Client: My target is the 16S rRNA (guanine(966)-N(2))-methyltransferase RsmD from Bacillota: MRIISGKARGKKLKSLPGSNTRPTTDRVKEALFNILSSHLEGCSFLDLFAGNGGIGIEALSREAEKVVFIEQNPRCVAIIKENLKAANLVGEVYQNDVLKALKLLRMKQEVFDIIFLDPPYERGLIAPVLRAICENSLLAIDGIVVAECGKKEDIPESVSKLTRVRLANYGTTVLAFYKFEEGSCEK

My starting binder is a nanobody: EVQLVESGGGVVQPGRSLRLSCAASGFTIGNYRMHWVRQAPGKGLEWIGNIGSNGRTLYNPSLKSLVTISRDDSTNTLYLQMNSLRAEDTAIYYCARISHDWSKDVEVEYWGKGTLVTVSS

Here is the predicted structure of the unmutated complex.
């Protein structure tokens, strides 16, 4: 996988040797960032289940102001840090379980414009993570959450105050887009 | 009904400062990313900057040192502070609510009528 666009375009990203970690394909990443396009510059971005950091690093390359990476696997954390250094990019990398990390981010009063999650397929993690994003007030009212899902997964139409507003199909991979309903998060 | 009404324009001398206001009605201004845009005579639209629901600001790099965008949620009003005004800052200044309809992949825009600022000695 390589950085597709921005100030670190063309840089190859390392992955775990012999890894069965499923990275987002370059095709799906390109499609995602074409959709996100004008919302990236100056944004605050959260990369959940970050793997080798491919998504969050692409956001940094495209002028996101701040990217936070959450990854539980310490080897993946090391790879994210190596990839950031190699691309001459700066991000915040936390080794933690995602649900625990979301609570910590609440304590730091973090609010993100874009939240991406790519959990292990078919483990029932999408809904709990979406609920935790709402419960911890981590998404800007005008923000967007993007979940990468397997085609066979049960992809919820709504979770808490988040409603699915777009479903983009790329063969075996689906990108599901969630936002707050207009008026649903007012006071 | 979404409405945006700019005010505070007028004739001002070079080197002076000016604060523009944008009164919003029909929606809560703090729930949306709000923009300032200007159009000089005979020119296209020039984006000045925006402020997001989380209070973070982003500015046109060429104007960043000269402008400040702020918001007062209690009065539902957006502000543009402009400093060290020059003749080239003469323009109609607009506030806008611009959001993305993710289902249709299109921008949804609401604009005010604008307020004229003339920088002249």
């Amino acid at each position: 996988m390589r950085i597709i666009s921005g100030k670190a375009r063309g840089k190859k990203l390392k992955s775990l040797p012999g890894s069965n970690t499923r990275p987002t394909t370059d095709r799906v990443k390109e499609a995602l960032f074409n959709i996100l396009s004008s919302h990236l510059e100056g944004c605050s971005f959260l990369d959940l289940f970050a793997g080798n950091g491919g998504i969050g690093i692409e956001a940094l390359s495209r002028e996101a102001e701040k990217v936070v990476f959450i990854e539980q696997n310490p080897r993946c954390v090391a790879i994210i840090k190596e990839n950031l250094k190699a691309a001459n990019l700066v991000g915040e990398v936390y080794q933690n379980d995602v649900l625990k990390a979301l609570k910590l981010l609440r304590m730091k009063q973090e609010v993100f414009d874009i939240i991406f999650l790519d959990p292990p397929y078919e483990r029932g993690l999408i809904a709990p993570v979406l609920r935790a994003i709402c419960e911890n007030s981590l998404l800007a009212i005008d923000g967007i959450v993007v979940a990468e899902c397997g085609k066979k997964e049960d992809i919820p139409e709504s979770v808490s105050k988040l409603t699915r507003v777009r479903l983009a199909n790329y063969g075996t991979t689906v990108l599901a887009f969630y936002k707050f309903e207009e008026g649903s998060c007012e006071k | 009904e979404v409405q945006l009404v700019e005010s505070g324009g007028g004739v001002v001398q070079p080197g002076r400062s000016l604060r523009l206001s944008c009164a919003a009605s029909g929606f809560t201004i703090g729930n949306y990313r709000m923009h300032w845009v200007r159009q000089a005579p005979g020119k296209g639209l020039e984006w000045i900057g925006n402020i997001g629901s989380n209070g973070r600001t982003l500015y046109n790099p060429s104007l960043k040192s000269l402008v400040t965008i702020s918001r007062d949620d209690s009065t539902n009003t957006l502000y543009l502070q402009m400093n060290s005004l020059r003749a080239e800052d003469t323009a109609i200044y607009y506030c806008a609510r611009i959001s993305h309809d993710w289902s249709k992949d299109v921008e949804v825009e609401y604009w005010g009528k604008g307020t004229l600022v003339t920088v002249s000695s």

What does the site look like?

Consultant: Numbering runs sequentially along each chain, not by an antibody scheme. The binder's CDR3 places Trp102 against a largely hydrophobic patch of target helix and strand, while CDR1 and CDR2 meet loops carrying the target's acidic Glu41, Glu65, Asp113 and Asp142. Every structure and effect here is computed, not measured.

Client: If Gly52→Asp/Trp102→Arg/Ser103→Pro goes in for the first round, is the complex more or less stable?

Consultant: Less stable, by prediction. At the start, Trp102 rests against target Ile35, Leu36, His39, Ile144 and Val165, while Gly52 and Ser103 only graze the target. The variant has no reliable pose. A charge in that greasy patch is a plausible cause, though the edits aren't separated. The starting design remains our baseline.

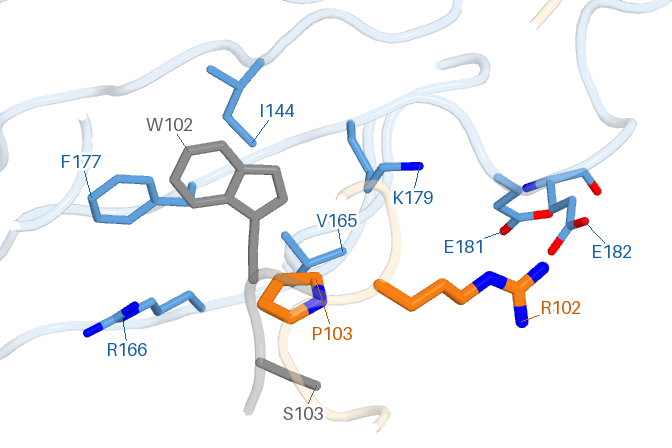
Trp102→Arg/Ser103→Pro overlaid on the baseline pose near target Ile144, Val165 and Phe177, with old side chains gray, new ones orange and target residues blue. Dashes in these pictures mark polar contacts in a single prediction; a bond that most other predictions lack is treated as absent in the text.

Client: With Ser53→Tyr/Arg56→Pro/His100→Ala, does binding get stronger?

Consultant: No, it is predicted to weaken. In the baseline, Ser53 hydrogen-bonds to target Asp142 and the Ile141 backbone, Arg56 forms a salt bridge with target Glu65, and His100 leans on target His39. All could suffer, but the variant's placement is too uncertain to tell.

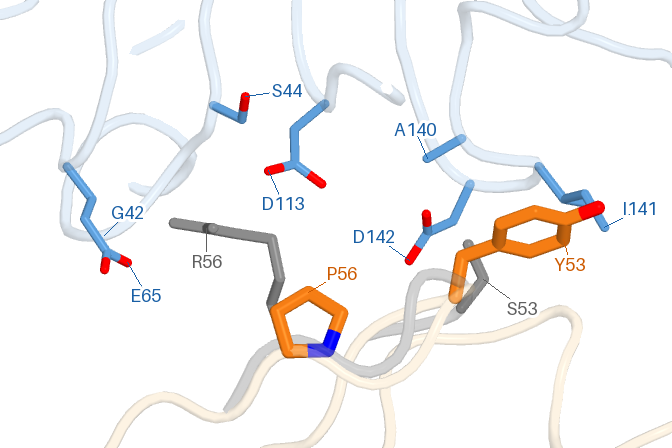
Ser53→Tyr/Arg56→Pro overlaid on the baseline pose near target Glu65, Ile141 and Asp142.

Client: How would you describe the impact of Arg97→His/Trp102→Lys?

Consultant: Negative, the prediction says, with no dependable pose. Arg97 has no steady target contact in the baseline, so I suspect the exchange of tryptophan's broad ring for a thin, charged lysine.

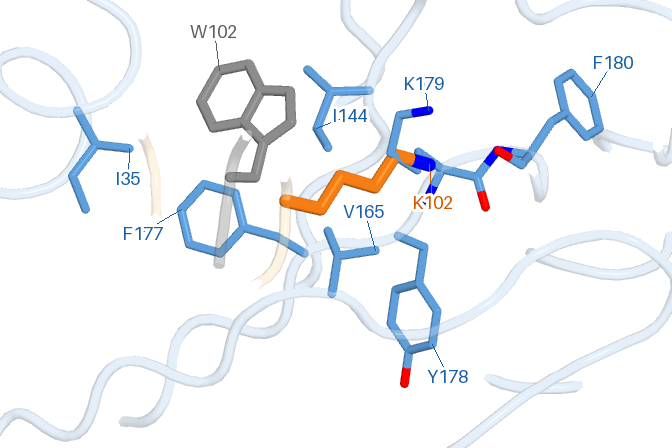
Trp102→Lys overlaid on the baseline pose near target Ile35, Ile144 and Val165.

Client: What happens to binding with Arg56→His/Trp102→Asn/Ser103→Ile?

Consultant: It is expected to deteriorate, and the new contacts can't be read. Small, polar asparagine probably can't cover Trp102's patch, and histidine is unlikely to keep the salt bridge to target Glu65. The baseline stands.

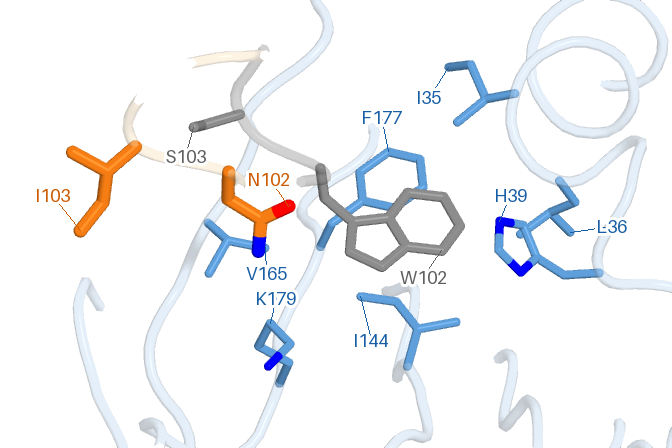
Trp102→Asn/Ser103→Ile overlaid on the baseline pose near target Ile35, Leu36 and Val165.

Client: Good or bad for binding: Gly52→Arg/Arg56→Tyr?

Consultant: Good, with a large predicted gain. Gly52 merely brushes target Asp142, whereas Arg52 hydrogen-bonds to the target backbone at His39, Glu41 and Gly42, lies against Gly42, Cys43 and Asp113, and forms a salt bridge with Asp113. Arginine's reach and multiple donors suit such acidic loops.

Tyr56 gives up the salt bridge but sits against target Ser44 and Glu65. Binder Arg33 trades its bridge to target Asp113 for a hydrogen bond to His39. Arg52 looks important, but the gain belongs to the pair, and both enter the baseline.

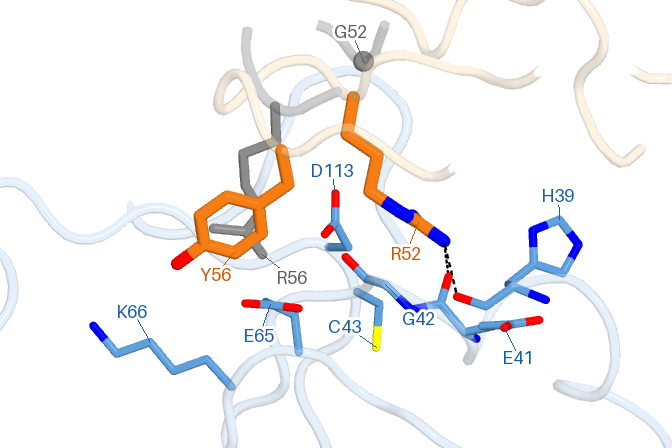
Gly52→Arg/Arg56→Tyr with target His39, Glu41, Gly42, Glu65 and Asp113.

Client: Does Tyr56→Phe/Ser103→Pro make the complex more or less stable?

Consultant: Much less stable, as modelled, with no trustworthy pose. Phenylalanine removes a hydroxyl near the target's polar Ser44 and Glu65, while proline may distort the binder's loop beside Trp102. Either could be responsible.

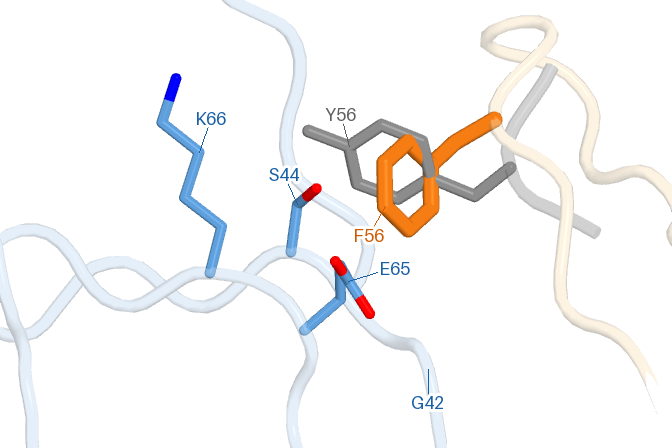
Tyr56→Phe with target Gly42, Ser44, Glu65 and Lys66.

Client: Does Arg52→Ile/Glu107→Gln strengthen binding?

Consultant: No, predicted binding weakens sharply, and no clear pose emerges. Glu107 hardly reaches target His39, so the likelier cause is that isoleucine can supply neither Arg52's hydrogen bonds nor its salt bridge.

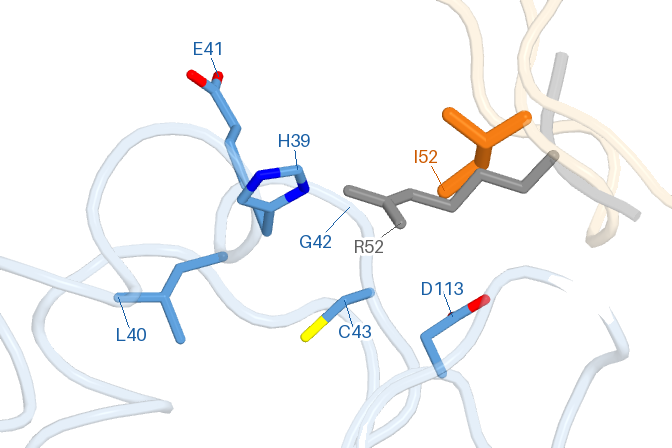
Arg52→Ile with target His39, Glu41, Gly42 and Asp113.

Client: What is the impact of Asn54→Thr/Ser99→Val?

Consultant: Positive, according to the prediction. Asn54 only skims target Ser44, Val111 and Asp113, whereas Thr54 settles against Val111, plausibly through its methyl group. Binder position 99 has no steady target contact either way, though it might help indirectly. Both edits join the baseline.

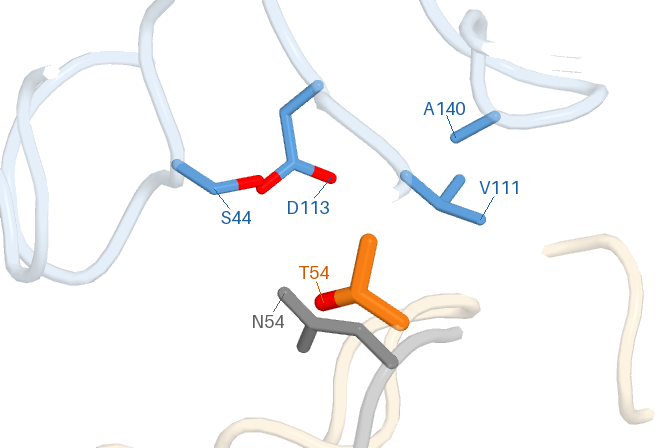
Asn54→Thr with target Ser44, Val111 and Asp113.

Client: What happens when the binder carries Leu58→Tyr/Ser103→Asn?

Consultant: Computed binding deteriorates. Tyr58 keeps leucine's contact with target Glu41 and adds Gly42, but binder Arg52 loses its hydrogen bond to the Gly42 backbone. Asn103, like serine, just grazes target Val165. The lost bond may outweigh the added contact, so neither edit stays.

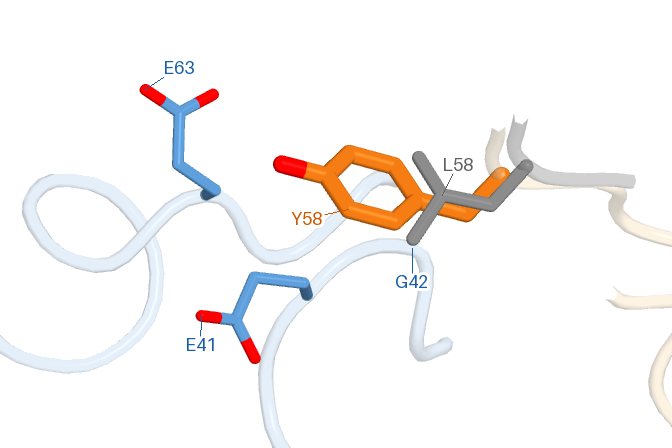
Leu58→Tyr with target Glu41, Gly42 and Glu63.

Client: Is Arg33→Ser/Arg52→Leu/Tyr56→Phe good or bad?

Consultant: Bad, by a wide predicted margin. Ser33 retains the backbone hydrogen bond to target Asp142, and Phe56 lies against target Gly42 and Glu65. But Leu52 makes only glancing contacts, and Thr54 leaves target Val111. Losing arginine's polar network probably outweighs gains such as a hydrogen bond from binder Tyr32 to target Glu186.

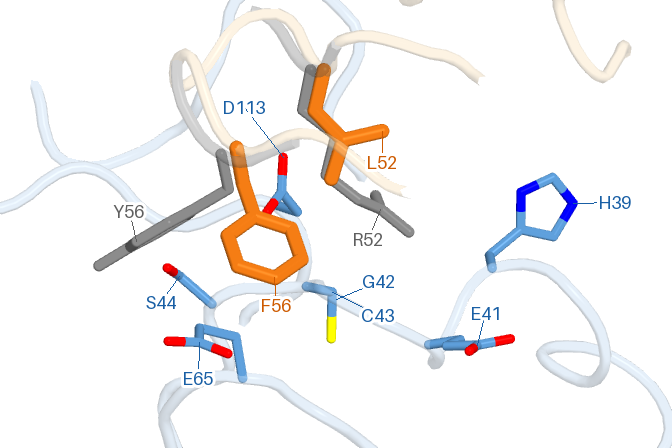
Arg52→Leu/Tyr56→Phe with target Gly42, Cys43, Glu65 and Asp113.

Client: With Leu58→Val/Ser103→Gly, is the complex more or less stable?

Consultant: Far less stable in the prediction. Val58 still meets target Glu41, and Gly103 still brushes target Val165. Elsewhere, Arg52 loses its close packing against target Asp113, and Trp102 loses a backbone hydrogen bond to target Arg166. Glycine might loosen CDR3, but the edited residues' own contacts don't explain the drop.

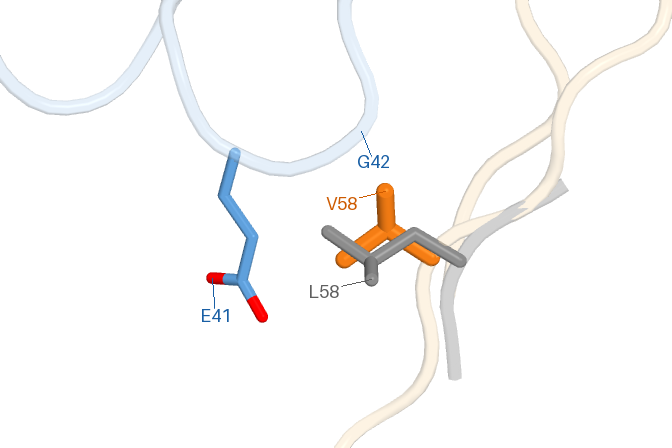
Leu58→Val with target Glu41 and Gly42.

Client: If the binder carries Arg52→Asp/His100→Thr, does binding get stronger?

Consultant: No, it is expected to weaken greatly, and the pose is unresolved. Aspartate would put a short, negative side chain near target Asp113, plausibly replacing attraction with repulsion. His100's contact with target His39 is also at risk.

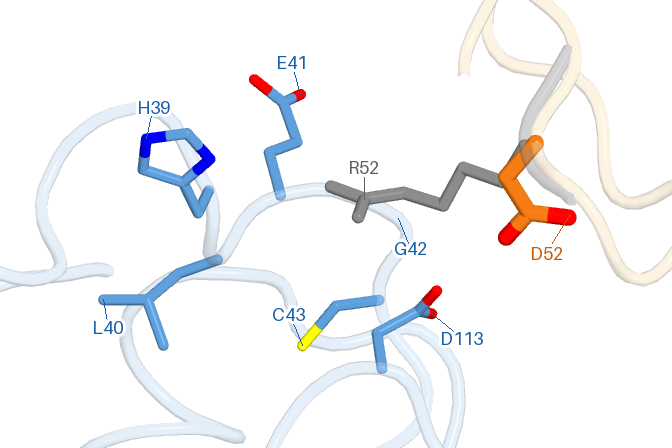
Arg52→Asp overlaid on the baseline pose near target His39, Glu41 and Asp113.

Client: How would you describe the effect of Asn31→Phe/Leu58→Ile?

Consultant: Strongly negative, as computed. Phe31 touches target Ile141 just as asparagine does, and Ile58 keeps target Glu41 while adding Gly42. Binder Tyr56 shifts from target Ser44 to Gly42 and hydrogen-bonds to Glu65, while Thr54 loses target Val111. These mixed changes don't clearly account for so large a loss.

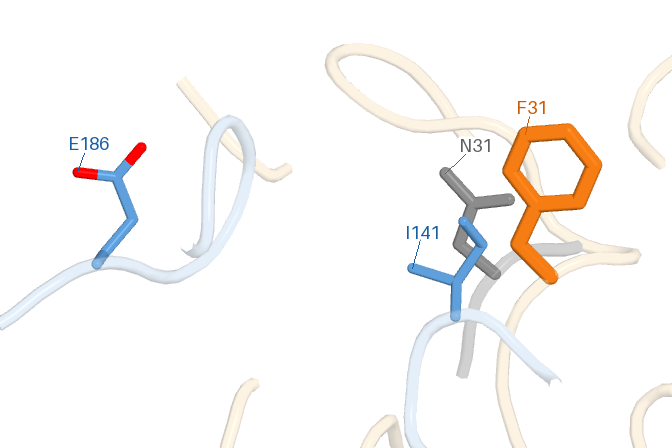
Asn31→Phe with target Ile141 and Glu186.

Client: What happens to binding in the round with Ile29→Leu/Thr57→Ile/Val108→Ile?

Consultant: It is predicted to improve, and all three enter the baseline. None steadily contacts the target before or after, so they may act by shaping the loops. Binder Tyr56 moves from target Ser44 to Gly42 and gains a hydrogen bond to Glu65, but the previous round shows that shift too, so it can't be the whole explanation.

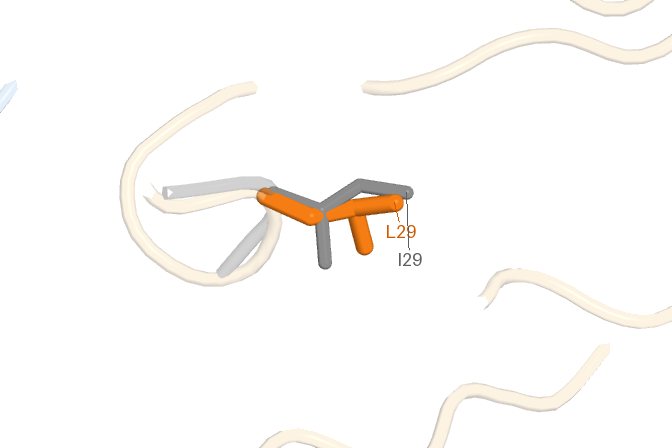
Ile29→Leu, with no target residue close enough to draw.

Client: Good or bad: Asn31→Leu/Arg33→His?

Consultant: Bad, with a large predicted loss. Leu31 keeps target Ile141 and adds Glu186, and binder Tyr32 gains contacts with both. However, position 33 loses its backbone hydrogen bond to target Asp142. Binder Ser53, Tyr56 and Trp102 also lose hydrogen bonds, to target Asp142, Glu65 and Arg166 respectively. The new contacts apparently can't compensate.

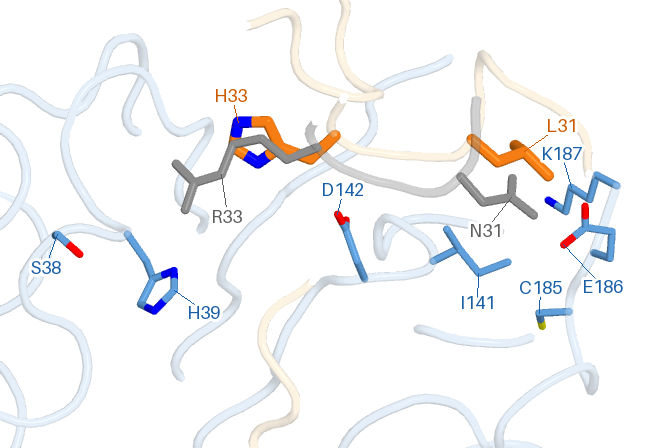
Asn31→Leu/Arg33→His with target His39, Ile141, Asp142 and Glu186.

Client: Does Asn31→Trp/Ser103→Asn leave the complex more or less stable?

Consultant: Much less stable, by prediction. Trp31 still meets target Ile141, and Asn103 stays marginal at target Val165. Binder Arg52 loses its hydrogen bond to the target's Gly42 backbone, as in the other round containing Ser103→Asn, so tryptophan can't simply take the blame.

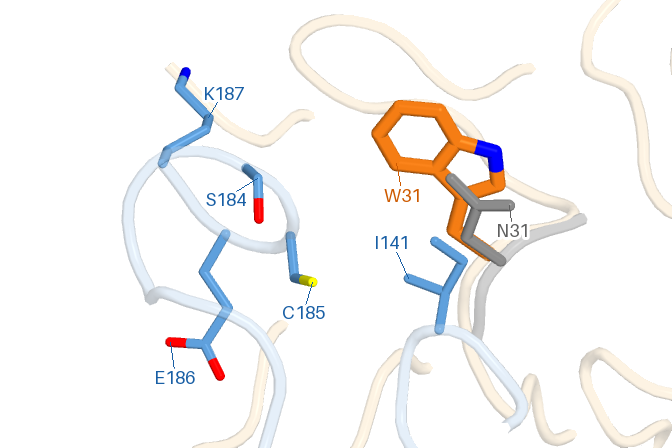
Asn31→Trp with target Ile141, Cys185 and Glu186.

Client: Which design comes out best overall?

Consultant: The one carrying Ile29→Leu/Gly52→Arg/Asn54→Thr/Arg56→Tyr/Thr57→Ile/Ser99→Val/Val108→Ile. It has a confidently modelled interface and is predicted to bind far better than the start. Its sequence is: EVQLVESGGGVVQPGRSLRLSCAASGFTLGNYRMHWVRQAPGKGLEWIGNIRSTGYILYNPSLKSLVTISRDDSTNTLYLQMNSLRAEDTAIYYCARIVHDWSKDVEIEYWGKGTLVTVSS

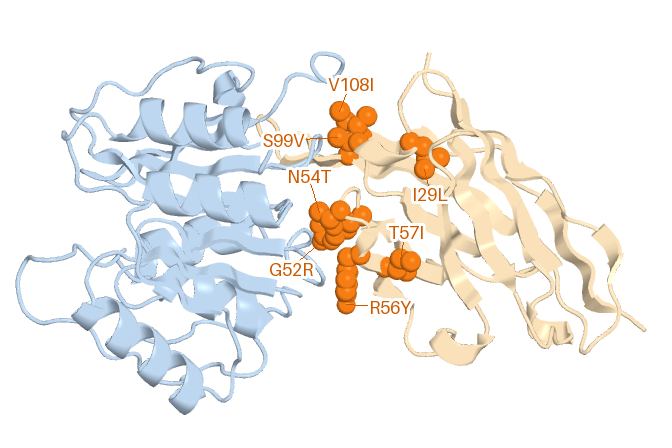
The whole final complex, with the target pale blue, the binder pale orange and side chains that differ from the start as orange spheres.

Client: So what does this target want from a binder?

Consultant: The predictions favor two anchors. One is arginine at binder position 52, pairing with target Asp113 and donating hydrogen bonds to the backbone of His39, Glu41 and Gly42. The other is tryptophan at binder position 102, covering the hydrophobic patch around target Ile35, Leu36, Ile144, Val165 and Phe177.

Around them, they favor binder Tyr56 offering a ring and a hydroxyl near target Glu65, and a compact Thr54 against target Val111. The best design also keeps Arg33 and Ser53 bonded to target Asp142, His100 against target His39, and Asp105 paired with target Arg166.

They disfavor aliphatic or acidic residues at binder position 52, charged or small polar ones at 102, and large hydrophobic ones at 31. Every variant replacing Leu58 or Ser103 also fares worse. Because the edits come in groups, these preferences are inferences, but added packing repeatedly fails to rescue predicted binding when existing hydrogen bonds are lost.